# Nanobody substitutions against a CENP-V/GFA domain-containing protein

Target, a CENP-V/GFA domain-containing protein from Pseudomonadota: MLYQGSCHCGAIAFEAEADAPITEVTSCNCSICRRKGSLLWFVPRAKLTLKTPESAMSTYTFRTHKIEHKFCATCGVSPLAFATAPDGTPMAAVNVRCLPDVELNGLKVNEFDGKSL

Starting nanobody (VHH): QVQLVESGGGLVQAGGSLRLSCAASGRTSSLMVMGWFRRAPGKEREFVATIELVQGLTFYTDSVKGRFTISRDHAKNTVSLQMNSLRPEDTAVYYCAAAHGIFGLDEDDDYAYWGQGTRVTVSA

Computed backbone of the complex, before any changes:
Amino acid sequence: MLYQGSCHCGAIAFEAEADAPITEVTSCNCSICRRKGSLLWFVPRAKLTLKTPESAMSTYTFRTHKIEHKFCATCGVSPLAFATAPDGTPMAAVNVRCLPDVELNGLKVNEFDGKSL
Amino acid sequence: QVQLVESGGGLVQAGGSLRLSCAASGRTSSLMVMGWFRRAPGKEREFVATIELVQGLTFYTDSVKGRFTISRDHAKNTVSLQMNSLRPEDTAVYYCAAAHGIFGLDEDDDYAYWGQGTRVTVSA
Repeated sequence: MLYQGSCHCGAIAFEAEADAPITEVTSCNCSICRRKGSLLWFVPRAKLTLKTPESAMSTYTFRTHKIEHKFCATCGVSPLAFATAPDGTPMAAVNVRCLPDVELNGLKVNEFDGKSL
Repeated sequence: QVQLVESGGGLVQAGGSLRLSCAASGRTSSLMVMGWFRRAPGKEREFVATIELVQGLTFYTDSVKGRFTISRDHAKNTVSLQMNSLRPEDTAVYYCAAAHGIFGLDEDDDYAYWGQGTRVTVSA
């Protein structure tokens, strides 16, 4: 399946390829995630296609600086974060709230305690 | 507290196969990944394979890609490592490990839980 995603104003737009419909996501309570309210779905960067320039995304990092939280400086929405998997694979965490074709009320939300992360 | 118990190790001839299993018990609801590390004689412990427990994403070290397959069962408290086309350099003690996150695992939030290890010996 191919999902369209964007921030609210459209300055950040992308497509994400999923092998099956998105039905399970992760809700993390770590310091940044509890503030953003993101519902996370993880995908290799190879299955993510940016439709807008990377320069349109503002980047926030903290602590270890290993996770690049991408956000729109115009509308404030954070659709993506970039990081590296244990085997070195470039990865994205996708906020599925930014995917209009995902029915949010039908998702299984796995609560993850990330306070120490 | 989470406890991890490995099984399935043993002696096998080069080219053969083994299947390792790891069962997690206790407070497993905060685990995000489970996986395998190994320590060969005289070497440091190294990453082998990991599986993310919600979506089923898998990651492998280069030397085992195409030969080893990590999987989880539906209970999500057990993971297996199918090891095919075994080579003498795969000889090691294999440790099950579990962690609370998928990213940045090599630093502050290394795998929080470890099993006792199961020995795999691959004869030439």

The site lay mostly on target strands bearing hydrophobic residues such as Phe42, Met91 and Phe112. Adjoining target loops supplied Pro86 and the charged Lys66, Asp87 and Asp113.

All structures and binding effects here were computed, not measured, and may be mistaken. Numbering is sequential along each chain and follows no antibody scheme. Each trial altered the running best, initially the starting nanobody.

## 1. Leu31Val

Leu31, in the binder's CDR1, had no lasting contact with the target. Computed binding went up with valine, and this variant became the running best. Val31 only grazed target Phe112, too little contact to explain the gain.

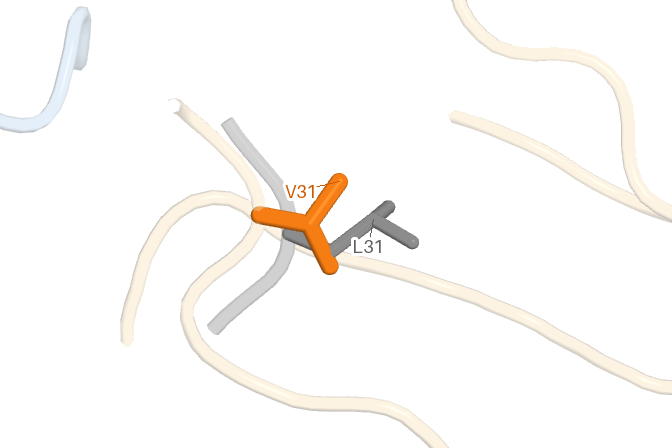
Leu31Val, with the old side chain gray and the new one orange; target residues, blue in the close-ups, are too distant to be drawn here. In every panel, a dashed line is a polar contact in that particular model; some don't hold up in repeat predictions, and the text doesn't count them.

## 2. Ile102Trp

Ile102, in CDR3, rested against target Phe42. The tryptophan variant was predicted to bind better and was carried forward. Trp102 kept that contact and also reached target Met91, so its broad ring probably covered more of this hydrophobic surface.

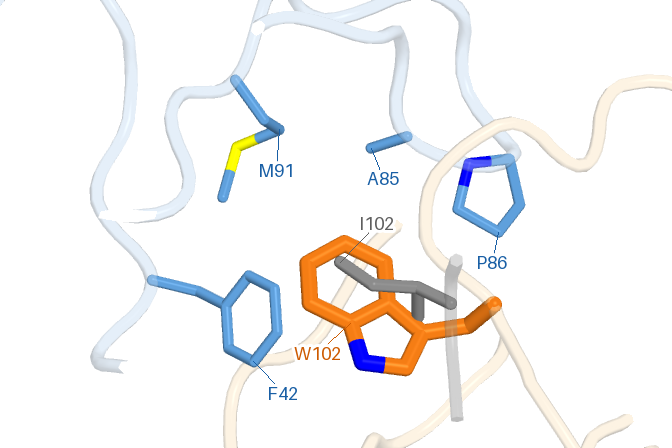
Ile102Trp with target Phe42, Ala85, Pro86 and Met91.

## 3. Arg27Thr, Gln55Ile and Phe59Leu

Arg27, in CDR1, brushed target Asp113. In CDR2, Gln55 lay against target Trp41 and Phe42 and hydrogen-bonded to the latter's backbone, while Phe59 covered target Ala85, Pro86, Asp87 and Met91.

The variant ranked far lower and was dropped. It could not be placed reliably on the target. Isoleucine cannot make glutamine's side-chain hydrogen bond, and leucine offers less surface than phenylalanine; either might have mattered.

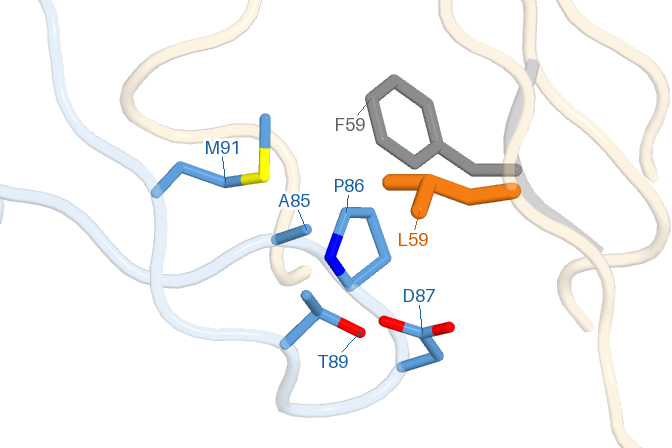
Phe59Leu with target Ala85, Pro86, Asp87 and Met91.

## 4. Met32Phe, Leu57Pro and Gly101Glu

Met32 (CDR1) contacted target Thr26 and Phe112, Leu57 (CDR2) leaned on target Phe42, and Gly101 (CDR3) skimmed target Phe112 and Leu117.

Predicted binding was far weaker, and the running best stayed. No dependable bound arrangement emerged. A bulkier ring, a constrained backbone and a charge beside hydrophobic residues were all plausible causes that this trial could not separate.

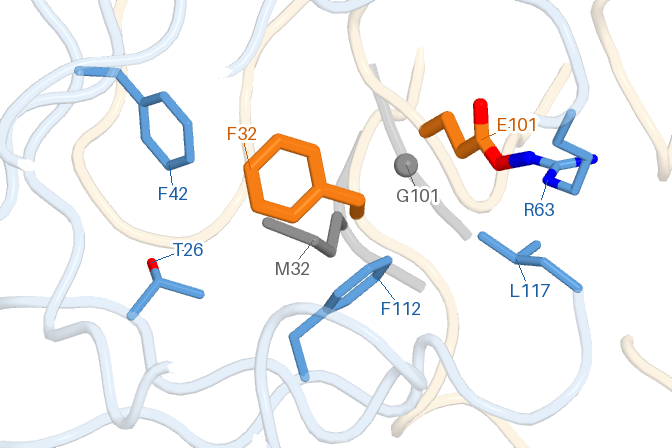
Met32Phe and Gly101Glu with target Thr26, Phe42, Phe112 and Leu117.

## 5. Val54Thr

Val54, in CDR2, sat against target Glu24 and Asn110. Computed binding went down, so valine stayed. Thr54 exchanged those contacts for a hydrogen bond to target Thr26. A hydroxyl must give up water to enter an interface, and the new bond may not have repaid that cost.

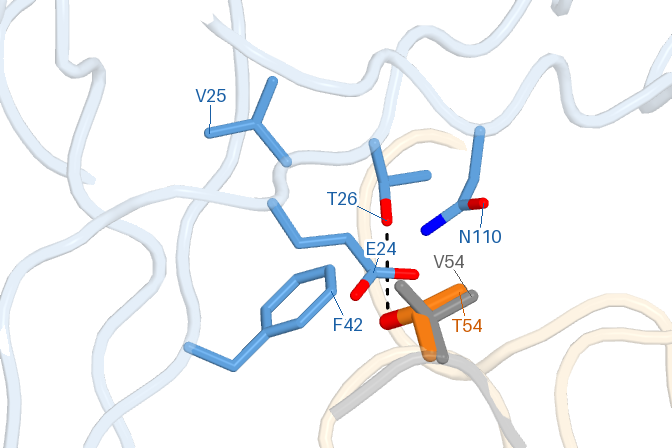
Val54Thr with target Glu24, Thr26 and Asn110.

## 6. Met32Phe

Met32, which touched target Thr26 and Phe112, was now replaced alone. The variant was predicted to bind worse and was set aside. Phe32 kept both partners and added target Asn110 and Glu111, but binder Phe103 lost contact with target Met91. The rigid ring may have disturbed the fit elsewhere in a way flexible methionine did not.

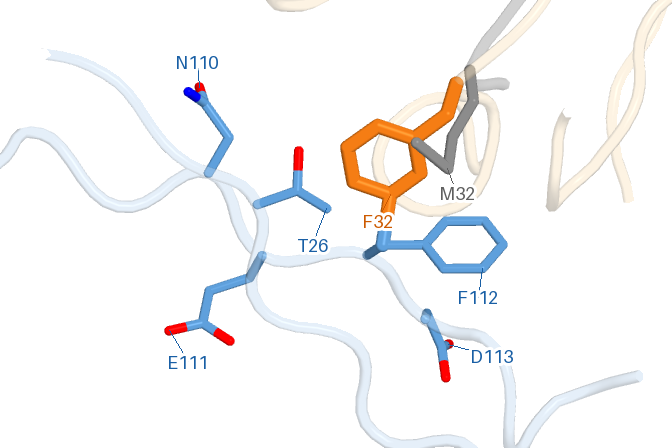
Met32Phe with target Thr26, Asn110, Glu111 and Phe112.

## 7. Ser30Thr and Val54Thr

Ser30, in CDR1, lightly touched target Phe112 and Asp113, while Val54 met target Glu24 and Asn110. The pair ranked lower and was not kept. Thr30 grazed only target Asp113; Thr54 again hydrogen-bonded to target Thr26, this time staying against Asn110. Given trial 5, Val54Thr could have accounted for the decline.

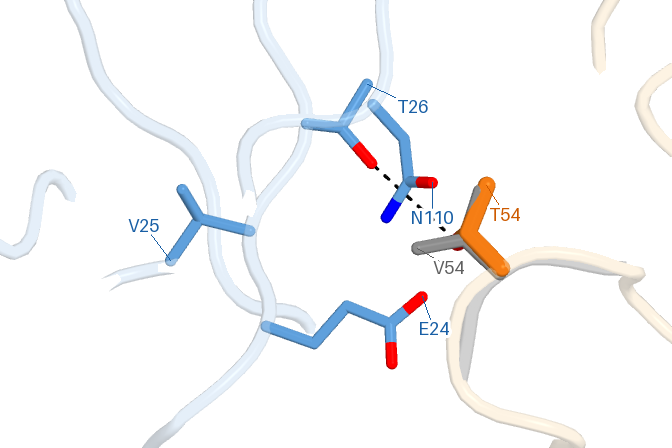
Val54Thr with target Glu24, Val25, Thr26 and Asn110.

## 8. Ser30Thr

Ser30, at the fringe of target Phe112 and Asp113, was changed by itself. Predicted binding was about the same, and serine stayed. Thr30 just brushed target Phe112, so its added methyl apparently mattered little. This further implicated Val54Thr in trial 7.

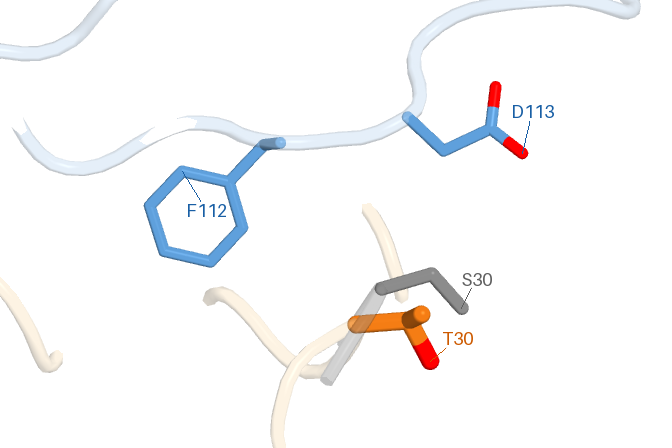
Ser30Thr with target Phe112 and Asp113.

## 9. Asp106Gln and Asp110Tyr

In the binder's CDR3, Asp106 formed a salt bridge with target Lys66, while Asp110 had no consistent partner. Computed binding went down, and neither substitution was kept. Gln106 lay against target Pro86, and Tyr110 grazed target Lys66. Removing two negative charges near a lysine may have cost attraction, though the individual effects were unknown.

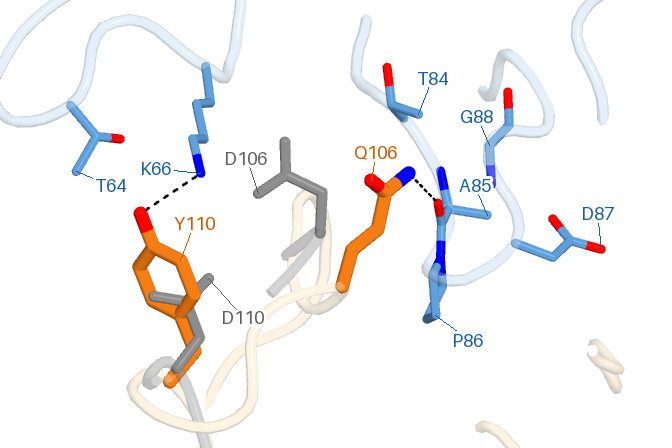
Asp106Gln and Asp110Tyr with target Lys66, Pro86 and Asp87.

## 10. Gln55Phe and Phe103Gly

Gln55 contacted target Trp41 and Phe42 and bonded to the Phe42 backbone. Phe103, in CDR3, nestled among target residues including Phe42, Ile67, Ala83, Met91 and Ala93.

The variant was predicted to bind far worse and was discarded. Its position on the target was uncertain. Removing both a hydrogen-bonding amide and a well-embedded ring probably undermined the center of the interface.

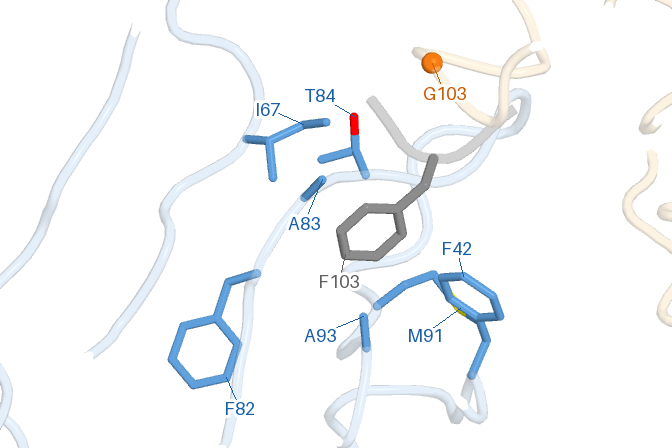
Phe103Gly, with the variant laid onto the earlier design's pose, beside target Phe42, Ile67, Ala83 and Met91.

## 11. Glu52Asn, Leu105Ser and Asp106Ser

Glu52, in CDR2, had no stable target contact. In CDR3, Leu105 skimmed target Thr84, Ala85 and Pro86, and Asp106 paired with target Lys66.

The variant ranked higher and became the running best. Asn52 grazed target Phe42, and both serines grazed target Pro86. Binder Trp102 gained target Ala81 and Ala93, while binder framework residue Phe47 lost target Asp87. Better seating of the tryptophan may have outweighed the lost salt bridge, but no single substitution could be credited.

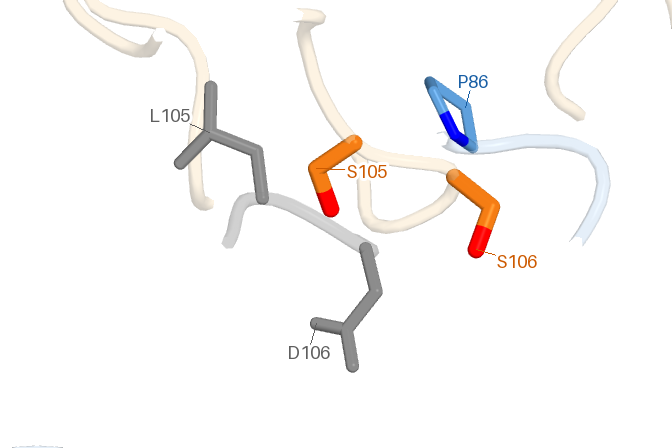
Asp106Ser and Leu105Ser, with the old binder laid onto the new pose, beside target Pro86.

## 12. His100Trp and Ser106Pro

His100, in CDR3, made glancing contact with target Asp113, Ser116 and Leu117, as Ser106 did with target Pro86. Predicted binding was stronger, and both substitutions were carried forward.

Trp100 settled against target Cys28, Gly114 and Leu117, Pro106 pressed on target Pro86, and binder Trp102 gained target Ala83. Turning loose contacts into close, largely nonpolar ones probably helped, although neither substitution was tested alone.

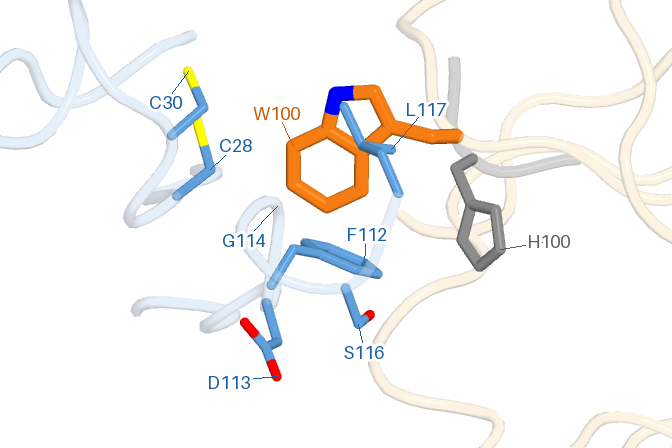
His100Trp with target Cys28, Phe112, Gly114 and Leu117.

## 13. Val31Asn

Val31 had only a faint contact with target Phe112. Computed binding went down sharply, so valine remained. Asn31 brushed target Thr26 and Ser27 instead. Binder Met32 and Val54 both lost target Phe112, and binder Trp100 lost target Gly114. These wider losses suggested that valine helped position the surrounding loops, perhaps through a compact, branched shape that neither asparagine nor leucine matched.

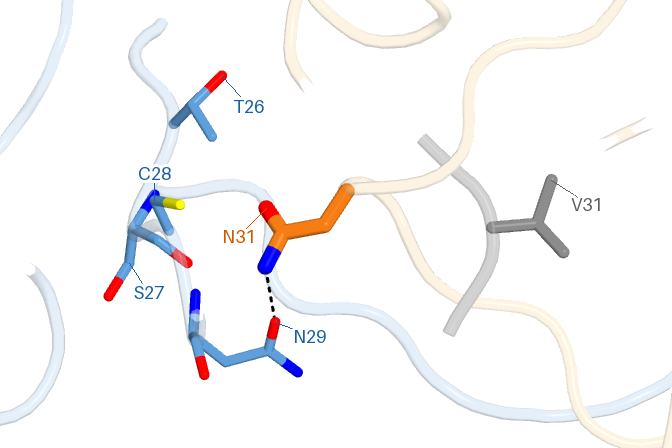
Val31Asn, with the old binder laid onto the new pose, beside target Thr26, Ser27, Cys28 and Asn29.

## 14. Val54Thr and Leu57Pro

Val54 by now touched target Glu24, Asn110 and Phe112, and Leu57 rested on target Phe42. Together the substitutions ranked far lower and were dropped.

Thr54 hydrogen-bonded to target Thr26 and Asn110, and binder Gln55 gained bonds to target Thr26 and the Leu40 backbone. However, Pro57 scarcely reached target Phe42, Gln55 lost target Trp41, and binder Trp102 lost target Ala83. Proline may have reshaped CDR2, compounding threonine's earlier penalty despite the added hydrogen bonds.

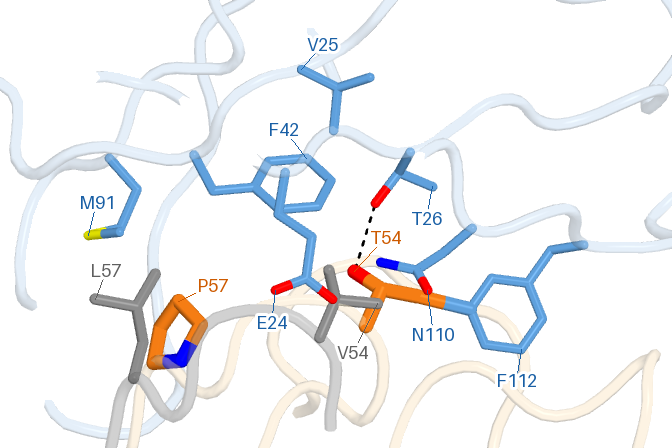
Val54Thr and Leu57Pro with target Thr26, Phe42, Asn110 and Phe112.

## 15. Ser29His and Trp102Phe

Ser29, in CDR1, shared a backbone-to-backbone hydrogen bond with target Asp113. Trp102 spanned target Leu40, Phe42, Ile67, Ala81, Ala83 and Ala93.

Predicted binding was much weaker, leaving the running best unchanged. His29 lost the bond and grazed target Glu111, while Phe102 retained only target Leu40 and Phe42. Binder Val54 and Trp100 also lost contacts. The smaller ring probably underfilled the hydrophobic patch, but the CDR1 change may have contributed too.

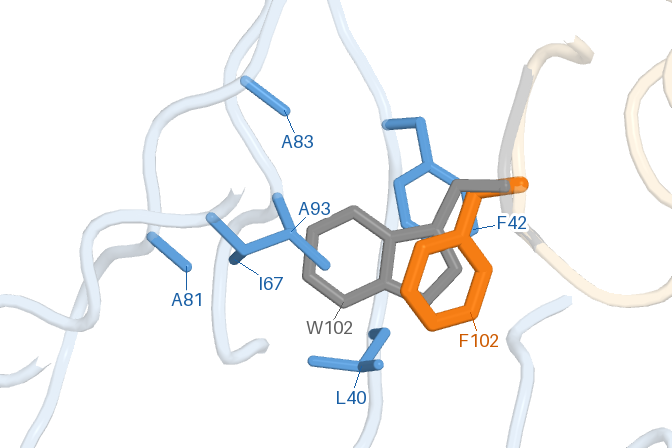
Trp102Phe with target Leu40, Phe42, Ile67, Ala81, Ala83 and Ala93.

## 16. Arg27Lys

Arg27 now formed a salt bridge with target Asp113. Computed binding was essentially unchanged with lysine, and arginine stayed. Lys27 made the same bridge, suggesting that either positive side chain could serve.

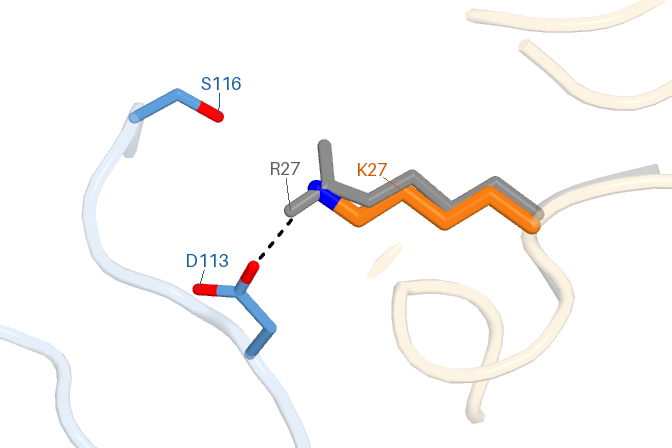
Arg27Lys with target Asp113 and Ser116.

## 17. Pro106Ile

Pro106 lay against target Pro86. The isoleucine variant ranked about level with the running best and did not replace it. Ile106 preserved the contact, so nonpolar surface seemed sufficient here without proline's backbone constraint.

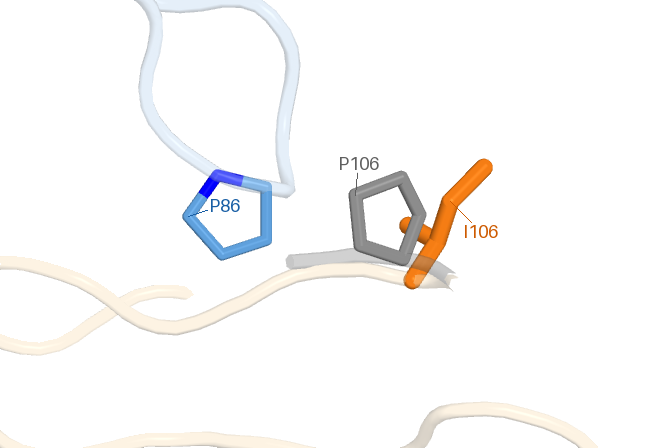
Pro106Ile with target Pro86.

## 18. Met32Lys, Leu57Phe and Trp100His

Met32 touched target Thr26 and Phe112, Leu57 met target Phe42, and Trp100 covered target Cys28, Gly114 and Leu117. The variant was predicted to bind far worse and was not kept.

Lys32 retained only target Phe112, and His100 traded the tryptophan's contacts for a hydrogen bond to target Ser116. Phe57 added target Pro44 and Met91, while binder Val54 lost target Phe112 and binder Trp102 exchanged target Ala83 for Phe112. Poorer nonpolar coverage at binder positions 32 and 100 was a plausible cause, though none of the substitutions was isolated.

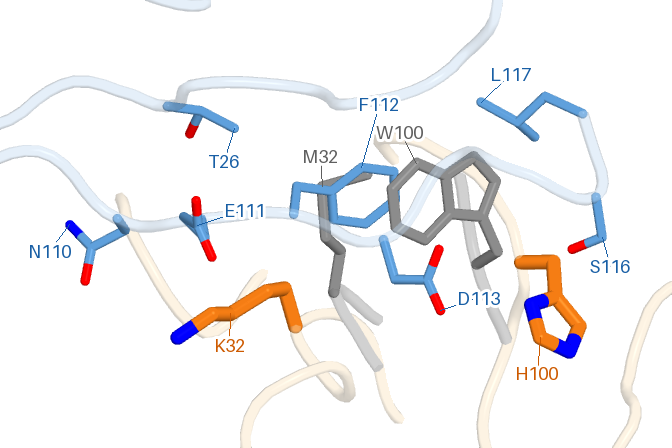
Trp100His and Met32Lys with target Thr26, Phe112, Ser116 and Leu117.

## The final design and what the predictions favored

The overall best came from trial 12: QVQLVESGGGLVQAGGSLRLSCAASGRTSSVMVMGWFRRAPGKEREFVATINLVQGLTFYTDSVKGRFTISRDHAKNTVSLQMNSLRPEDTAVYYCAAAWGWFGSPEDDDYAYWGQGTRVTVSA

It carried Leu31Val, Glu52Asn, His100Trp, Ile102Trp, Leu105Ser and Asp106Pro, the last by way of serine. It ranked far higher than the starting nanobody, and its interface was predicted with confidence.

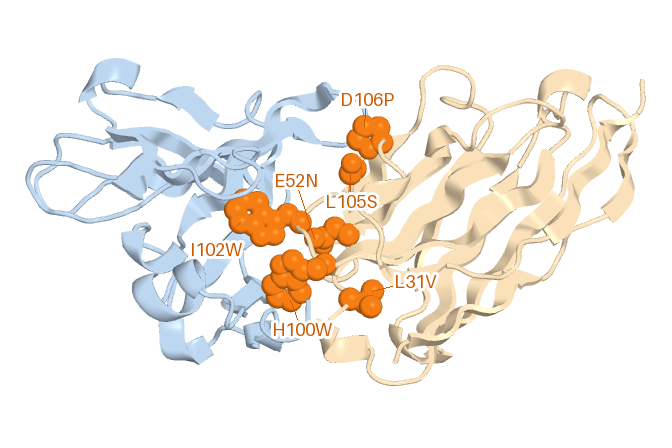
The whole final complex, with the target pale blue, the binder pale orange and side chains that differ from the start as orange spheres.

The predictions favored broad hydrophobic coverage around target Phe42, provided by binder Trp102, Phe103 and Leu57, with the amide of binder Gln55 bonding to the target backbone. On one flank, binder Phe47, Phe59 and a nonpolar residue at 106, either proline or isoleucine, met target Pro86. On the other, flexible Met32 and small, nonpolar Val54 of the binder met target Phe112, while the large ring of binder Trp100 reached target Cys28 and Leu117. Valine was preferred at binder position 31 despite little direct contact.

Polar contacts completed the modelled interface. A positive side chain at binder position 27 and the backbone of binder Ser29 engaged target Asp113, while binder Lys65 and Asp110 paired with target Asp87 and Lys66, respectively.

In the binder, the predictions disfavored asparagine at 31, phenylalanine at 32 and threonine at 54, each tested alone. Combinations that replaced Gln55, put proline at 57 or shrank the aromatic residues at 100, 102 or 103 ranked far lower, though individual blame remained uncertain. Extra hydrogen bonds did not raise computed binding in variants that gave up well-fitted hydrophobic side chains.